Designing a nanobody against a Bradyrhizobium DUF2513 protein

The target was a DUF2513 domain-containing protein from an unclassified Bradyrhizobium.

Target sequence: MTRNMDTIRTLLLRLEALPIPTGAPFVLIDGNSEGVKVLADEDPRDLTYHLGLLKDKGLITSPGTNNMDSRIRFSGLSWDGYDFLDSVRDDKIWLKTKGAVERAGGFTLDLIIDLAKGFLKKQIENQTGIKL

Starting nanobody, numbered sequentially rather than by an antibody scheme: QVQLQESGGGLVQAGGSLRLSCTTSGLDISSASLSWFRQAPGEEREFVGAIIRGEPDPDYADSVKGRFTISRDNAKNTFYLQMNSLKTEDTAVYYCAATTKSTWLLEAEYDYWGQGTQVTVSS

Here is the predicted structure of the unmutated complex.
Amino acid sequence: MTRNMDTIRTLLLRLEALPIPTGAPFVLIDGNSEGVKVLADEDPRDLTYHLGLLKDKGLITSPGTNNMDSRIRFSGLSWDGYDFLDSVRDDKIWLKTKGAVERAGGFTLDLIIDLAKGFLKKQIENQTGIKL
Amino acid sequence: QVQLQESGGGLVQAGGSLRLSCTTSGLDISSASLSWFRQAPGEEREFVGAIIRGEPDPDYADSVKGRFTISRDNAKNTFYLQMNSLKTEDTAVYYCAATTKSTWLLEAEYDYWGQGTQVTVSS
Repeated sequence: MTRNMDTIRTLLLRLEALPIPTGAPFVLIDGNSEGVKVLADEDPRDLTYHLGLLKDKGLITSPGTNNMDSRIRFSGLSWDGYDFLDSVRDDKIWLKTKGAVERAGGFTLDLIIDLAKGFLKKQIENQTGIKL
Repeated sequence: QVQLQESGGGLVQAGGSLRLSCTTSGLDISSASLSWFRQAPGEEREFVGAIIRGEPDPDYADSVKGRFTISRDNAKNTFYLQMNSLKTEDTAVYYCAATTKSTWLLEAEYDYWGQGTQVTVSS
């Protein structure tokens, strides 16, 4: 299993849309869960691996300790998860960010966020004429 | 055919206790996720608590934590909601629900529902 940043972005978009019932403290998810696996050709093991990366990096809120094997308690995106996702929602920004990361020869989530925010700032400046 | 039937609802004074039962047929509850929901008039249905398949301990909504306890008796194919220290805010129709699917707390993932039992807490 290798880290895929397109998969990370796609999972955050899907997780943002998951309906957690009123009053429920979390839902249990893995790479087979409806709303996590959407396309028939997605590998549930790869999706489960990336859910683990989201949890380990603190992009999602996961209450308690894992008492399940590969399932993750999910209660919402964290503030850092929203900050990342809001920076990369626009497909054009995401494409530019990936290109810059490839040129740099490596990446961290912090670098991706900084690059995406930089491109978003320039896009706003070009569209509005306002210097940020 | 899977059937769930709640019993034990009624009128109780605030601070009192009540025990709801959910009797099941056609379902092996030892390998299922089992949940209680409630709905007050004019409100959305809300989660109360669940025994989630594969989890060692039940999970509860914050509003009932420490006051309500879910348990099950696999031999009787029945699960329970023990409600203590009842408040007028606990007045609602209570529903039991179950699923054998991979376990989410989402309402849409519960395949089987009871008809509901009224709990009324008077002051």

All structures and effects on binding described here were computed, not measured.

The first trial made the mutation S102Y in the nanobody's CDR3 loop, and predicted affinity was lower. Ser102 had only grazed the target's Arg71. With tyrosine there, the nanobody could not be placed reliably on the target, so its new contacts were unknown. The ring may have been too large for the site. The starting sequence remained the working design.

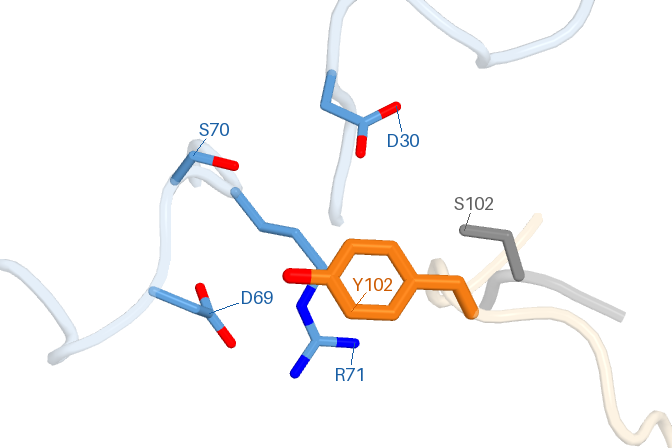
The mutation S102Y, with the old side chain in gray, the new one in orange, and target residues Asp30, Asp69, Ser70 and Arg71 in blue. Dashes in these pictures mark polar contacts in a single prediction; the discussion ignores those that don't recur across predictions.

Trial 2 combined G54L in CDR2 with T103I and L106I in CDR3, giving much lower predicted affinity. Leu106 had rested against the target's Val27, while Gly54 and Thr103 had made only faint contacts, including with its Arg71. No dependable binding geometry emerged. Lost glycine flexibility or altered side-chain shape could have been responsible, but the effects could not be separated.

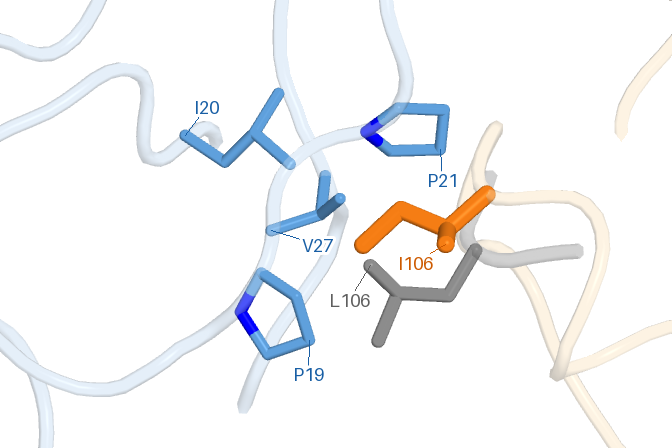
L106I, laid onto the earlier design's pose, with target residues Pro19, Ile20, Pro21 and Val27.

In trial 3, P56I, L106P and E107D lowered predicted affinity sharply. Pro56 had lain against the target's Asn67 and Leu106 against its Val27, with Glu107 just reaching its Pro21. The variant's placement was uncertain. Moving prolines changes which backbone shapes a loop can adopt, so both CDR2 and CDR3 may have been disturbed.

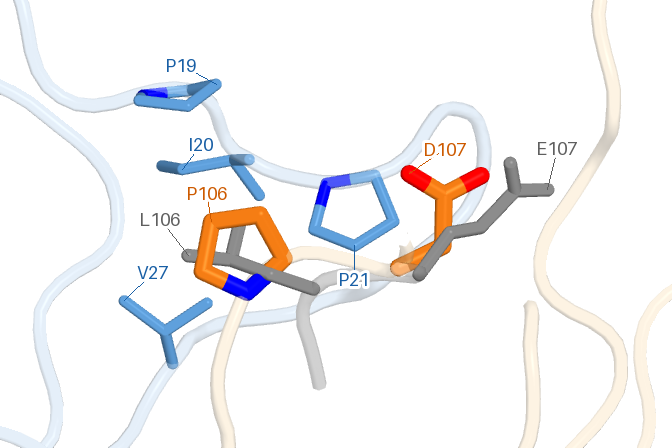
L106P and E107D, with target residues Pro19, Ile20, Pro21 and Val27.

Trial 4 introduced W104G, E107R and E109Y, and predicted affinity was far lower. Trp104 and Glu107 had brushed the target's Leu28 and Pro21, respectively, and Glu109 had sat near the like-charged Glu34 of the target. Any relief of that repulsion was apparently outweighed in a loop that also gained a flexible glycine and a reversed charge. The complex was too uncertain to show how.

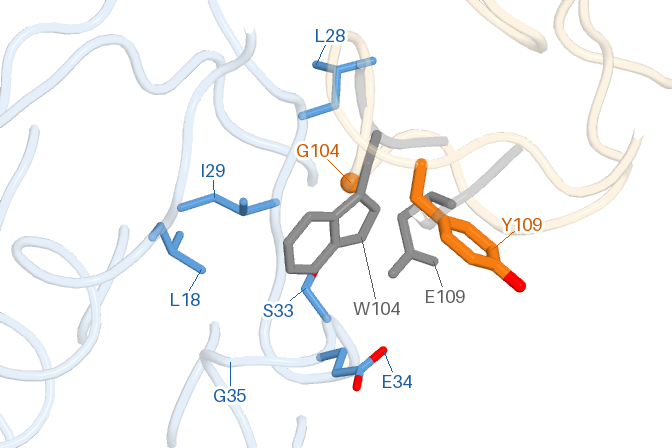
W104G and E109Y, laid onto the earlier design's pose, with target residues including Leu28, Ser33 and Glu34.

E109H alone, in trial 5, gave much lower predicted affinity. Histidine removed the negative charge beside the target's Glu34, yet the nanobody no longer had a well-defined position. The starting contacts did not explain this result, which suggested that a nearby like charge is not sufficient grounds for replacing a residue.

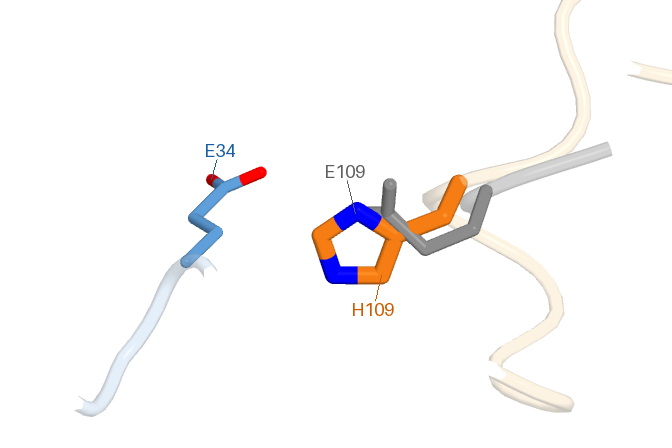
E109H, with target residue Glu34.

Trial 6 paired P56K with L105Y, and predicted affinity fell a long way. Pro56 had contacted the target's Asn67, and Leu105 had met Val27 on a target strand. The new contacts could not be established. Lysine may have loosened CDR2, or the larger, more polar tyrosine may have fitted poorly against valine.

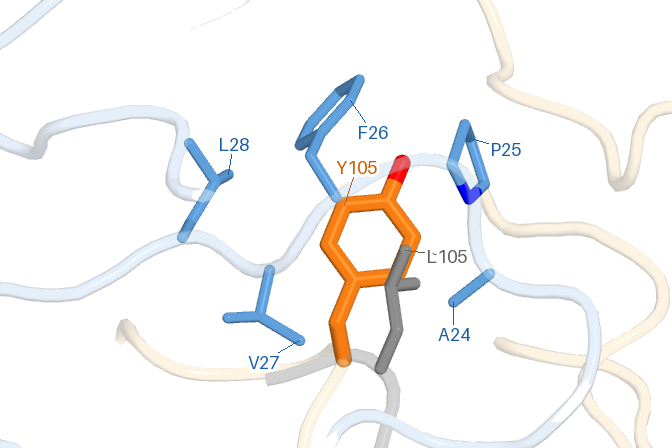
L105Y, with the target stretch from Ala24 to Leu28.

With E55N and T103Q in trial 7, predicted affinity was much lower. Glu55 had leaned on the target's Leu28 and formed a salt bridge with its Arg73, whereas Thr103 had made only glancing contacts. The variant had no trustworthy placement. Neutral asparagine cannot keep a salt bridge, which was a plausible cost, although the longer side chain at position 103 may also have mattered.

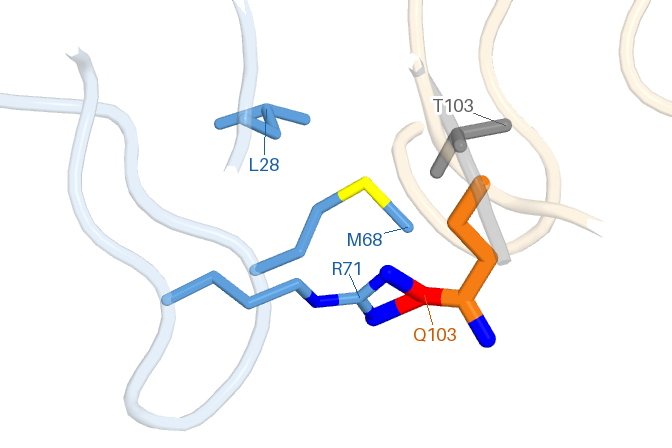
T103Q, with target residues Leu28, Met68 and Arg71.

Trial 8 combined W104A and A108P, and predicted affinity was much higher. Where Trp104 had scarcely reached the target's Leu28, Ala104 sat against it and formed a backbone-to-backbone hydrogen bond with it. Position 108, previously without a steady contact, now lightly touched the target's Glu34. Elsewhere in CDR3, Ser102 gained a hydrogen bond to the target's Asp30, and Glu109 settled against Glu34.

Removing the bulky indole may have let the loop approach the target strand closely enough for the backbones to pair, while proline may have steadied that shape. Neither mutation was tested alone, so the credit belonged to the pair. Both entered the working design.

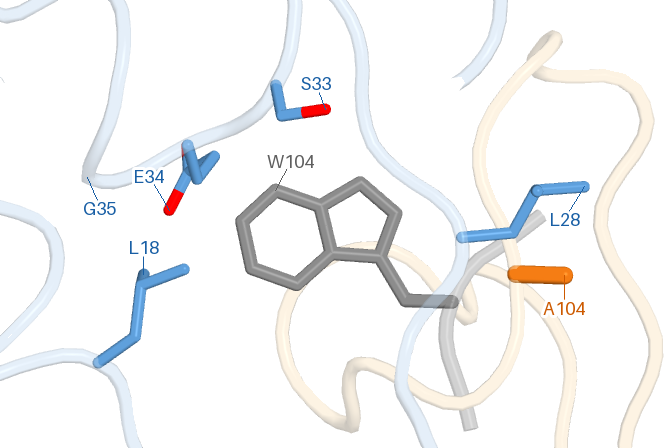
W104A, with target residues Leu18, Leu28, Ser33, Glu34 and Gly35.

The CDR2 mutation I52V, in trial 9, lowered predicted affinity. Ile52 had pressed against the target's Phe26. Valine, one carbon smaller, lost that contact and only skimmed the target's Leu28 and Arg71, and the nanobody's Glu109 also lost its packing with Glu34. The extra reach of isoleucine seemed useful for meeting the aromatic ring, and it was retained.

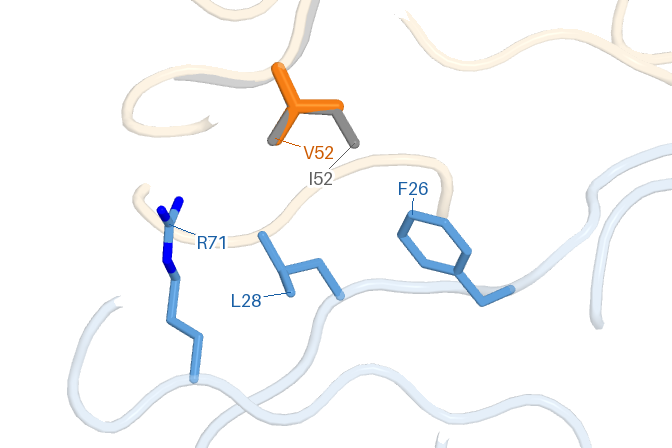
I52V, with target residues Phe26, Leu28 and Arg71.

Trial 10 made L105E, L106F and P108A, with far lower predicted affinity as the result. In the working design, Leu105 had covered the target's Phe26 and Val27, and Leu106 its Leu18, Pro19 and Val27. The variant could not be positioned with confidence. Burying a charged glutamate on this hydrophobic patch would probably be costly, but the larger ring at 106 and the loss of Pro108 were also possible causes.

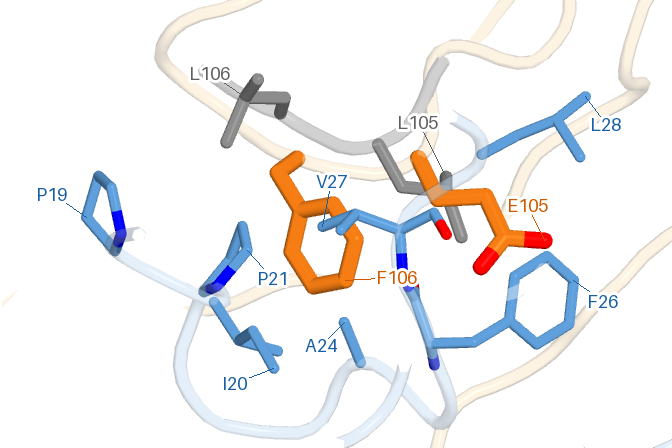
L106F and L105E, laid onto the earlier design's pose, with target residues including Pro19, Pro21, Phe26 and Val27.

In trial 11, R53L, G54L and A104P greatly reduced predicted affinity. The backbone of Arg53 had hydrogen-bonded to the target's Arg71, which Gly54 also grazed, and Ala104 had paired with the backbone of the target's Leu28. No reliable complex was obtained. Proline lacks an amide hydrogen and could have disrupted that pairing, though the two new leucines in CDR2 prevented a firm assignment.

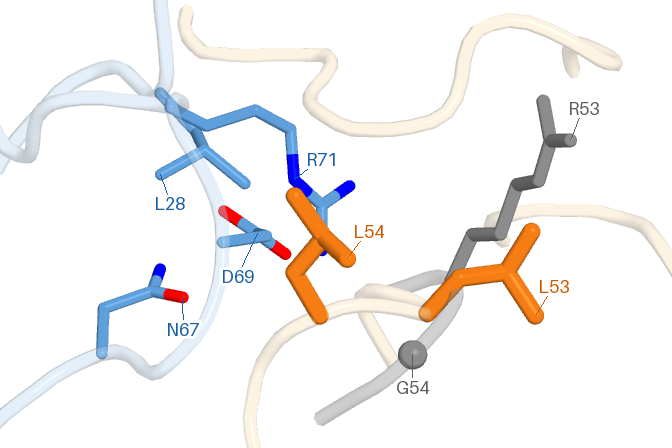
G54L and R53L, laid onto the earlier design's pose, with target residues Leu28, Asn67, Asp69 and Arg71.

Trial 12 tested T103F, and predicted affinity dropped steeply. Thr103 had been nestled against the target's Ile29 and Ser33, between two nanobody residues that formed hydrogen bonds across the interface. With phenylalanine the binding arrangement was unresolved. A reasonable inference was that this closely fitted part of the loop had no room for a ring.

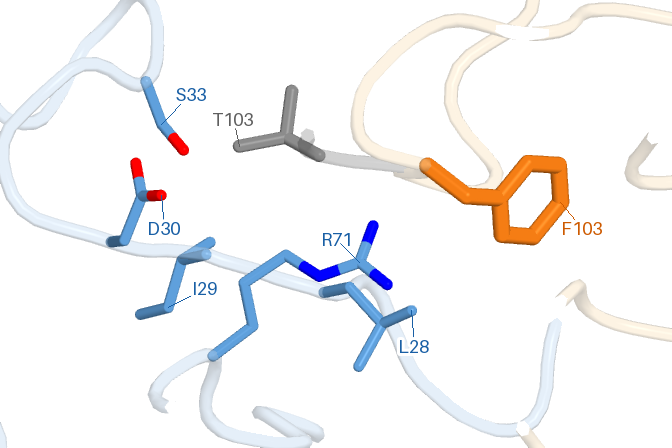
T103F, with target residues Leu28, Ile29, Asp30, Ser33 and Arg71.

R53Y, S102L and P108I came together in trial 13 and left predicted affinity much lower. Ser102 had hydrogen-bonded to the target's Asp30 and, like Arg53, through its backbone to the target's Arg71. Leucine has no hydroxyl to offer aspartate, and isoleucine at 108 lacks proline's backbone constraint. Either loss, or the new tyrosine, might have contributed, but the variant's contacts were too uncertain to interpret.

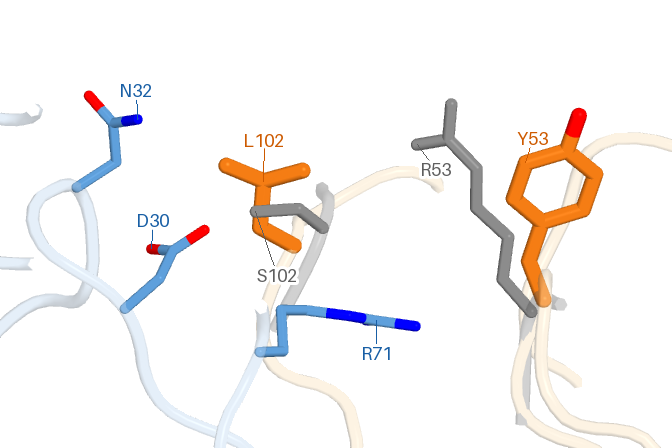
S102L and R53Y, with target residues Asp30, Asn32 and Arg71.

After E109G in trial 14, predicted affinity was lower. Glu109 had lain along the target's Ser33 and Glu34 and hydrogen-bonded to the backbone of Glu34, whereas glycine made no lasting contact. Those interactions apparently outweighed any repulsion between the two glutamates. This agreed with the earlier preference for glutamate over histidine, and Glu109 stayed.

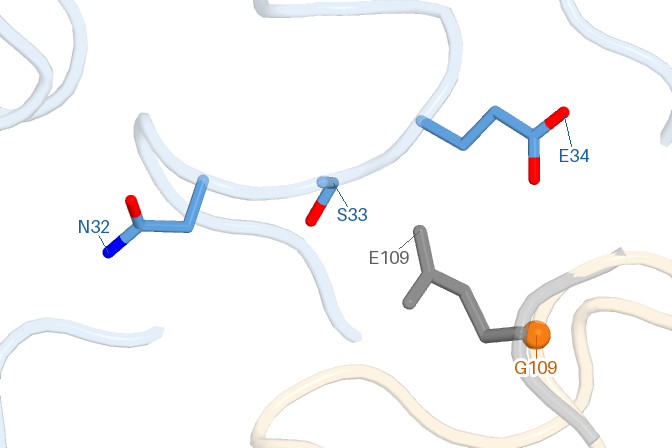
E109G, with target residues Asn32, Ser33 and Glu34.

Trial 15 tested T103S, which raised predicted affinity. Threonine's packing against the target's Ile29 and Ser33 gave way to a hydrogen bond from serine to Ser33. Dropping the methyl group may have freed the hydroxyl to turn toward its partner. A preference for a small polar residue also fitted the phenylalanine result and, less directly, the combinations containing isoleucine or glutamine here. Ser103 joined the working design.

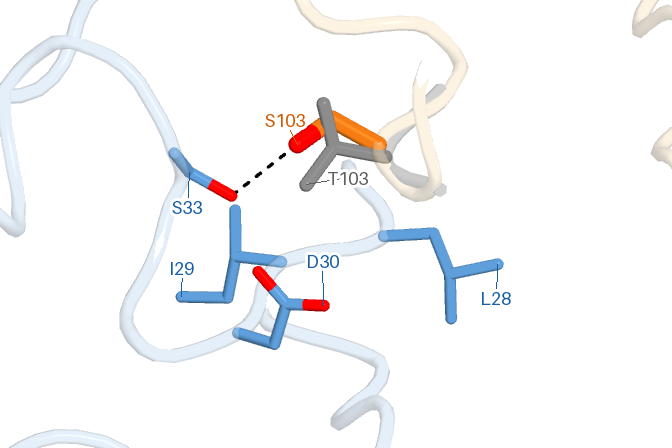
T103S, with target residues Leu28, Ile29, Asp30 and Ser33.

In trial 16, A104P on its own made predicted affinity much lower. Proline still lay against the target's Leu28, but the backbone hydrogen bond from position 104 was gone, as expected for a residue without an amide hydrogen. Leu106 and Glu109 also lost their packing against the target's Pro19 and Glu34, respectively. Ile52 gained contact with Leu28 and Ser103 bonded to its backbone, but these did not compensate. The backbone pairing therefore appeared central to the value of Ala104, which was kept.

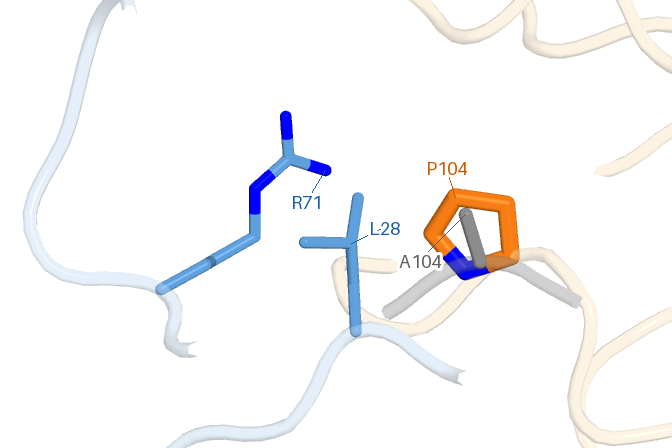
A104P, with target residues Leu28 and Arg71.

Trial 17 introduced R53D, L105I and Y110L, and predicted affinity was higher. Arg53 had held a positive charge near the target's Arg71; aspartate removed that like-charge pairing while preserving the backbone hydrogen bond. Ile105 kept leucine's contacts with the target's Phe26 and Val27 and added its Pro21. Position 110 had no steady target contact before or after. Better charge matching and broader hydrophobic packing were both plausible explanations, although no mutation was isolated. All three were carried into the working design.

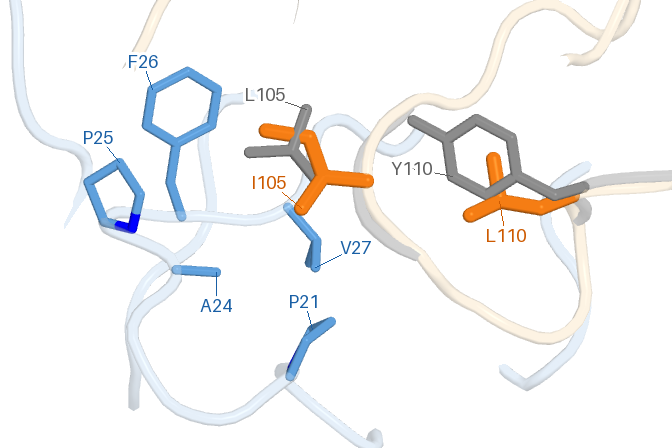
L105I and Y110L, with target residues Pro21, Ala24, Pro25, Phe26 and Val27.

With I52F in trial 18, predicted affinity was lower. Phenylalanine kept the contact with the target's Phe26 and extended to its Leu28. However, Ala104 lost its packing against Leu28, and Ile105 lost the target's Pro21 and Phe26. The larger CDR2 residue seemed to gain surface at the expense of CDR3. Since valine had also fared worse, isoleucine appeared to offer a suitable intermediate size, and it remained.

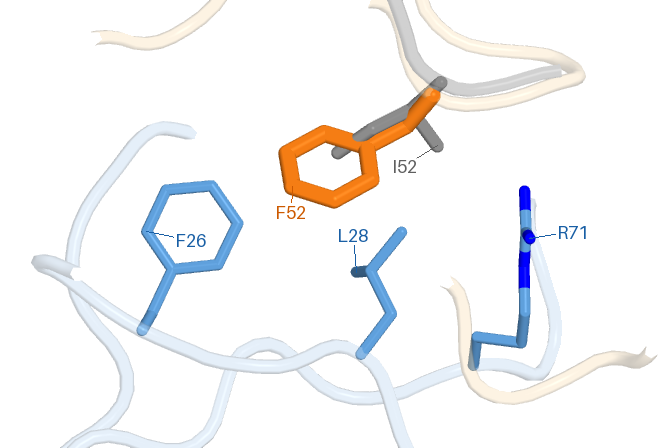
I52F, with target residues Phe26, Leu28 and Arg71.

The best design overall came from trial 17. It carried R53D, T103S, W104A, L105I, A108P and Y110L, had a confidently modelled interface, and showed much higher predicted affinity than the starting nanobody.

Final sequence: QVQLQESGGGLVQAGGSLRLSCTTSGLDISSASLSWFRQAPGEEREFVGAIIDGEPDPDYADSVKGRFTISRDNAKNTFYLQMNSLKTEDTAVYYCAATTKSSAILEPELDYWGQGTQVTVSS

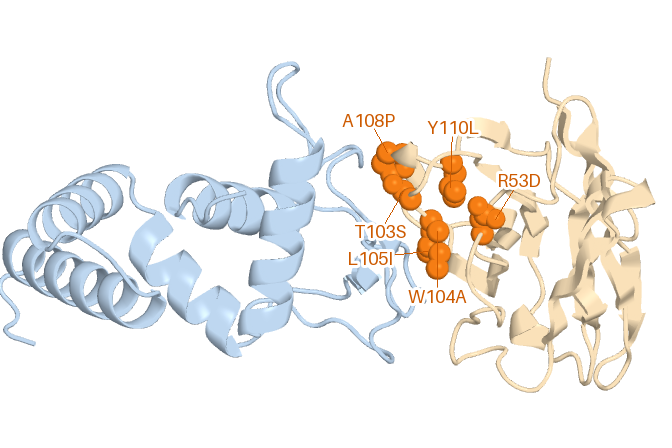
The whole final complex, with the target in pale blue, the nanobody in pale orange, and side chains that differ from the start as orange spheres.

For this target, the predictions favored a CDR3 lying close along the strand from Val27 to Ile29. Ala104 supplied a small side chain and a backbone able to bond to the target's Leu28, in a loop that also carried Pro108. Small hydroxyl-bearing residues at 102 and 103 suited the target's Asp30 and Ser33. Aliphatic Ile105 and Leu106 covered its hydrophobic surface of Leu18, Pro19, Pro21, Phe26 and Val27, and Glu109 reached the backbone of its Glu34 despite their shared charge.

In CDR2, the favored design placed isoleucine at 52 against the target's Phe26, aspartate at 53 near its Arg71, and glutamate at 55 in a salt bridge with its Arg73. The nanobody's Phe37, Glu44, Glu46, Phe47 and Asp59 held the target loop from Pro21 to Phe26, though these positions were never varied.

The predictions argued against proline at 104, aromatic rings at 52, 102 or 103, a shorter side chain at 52, and replacement of Glu109. More tentatively, because the evidence came from combined mutations, they also disfavored tryptophan at 104, a charge at 105 and loss of the charge at 55.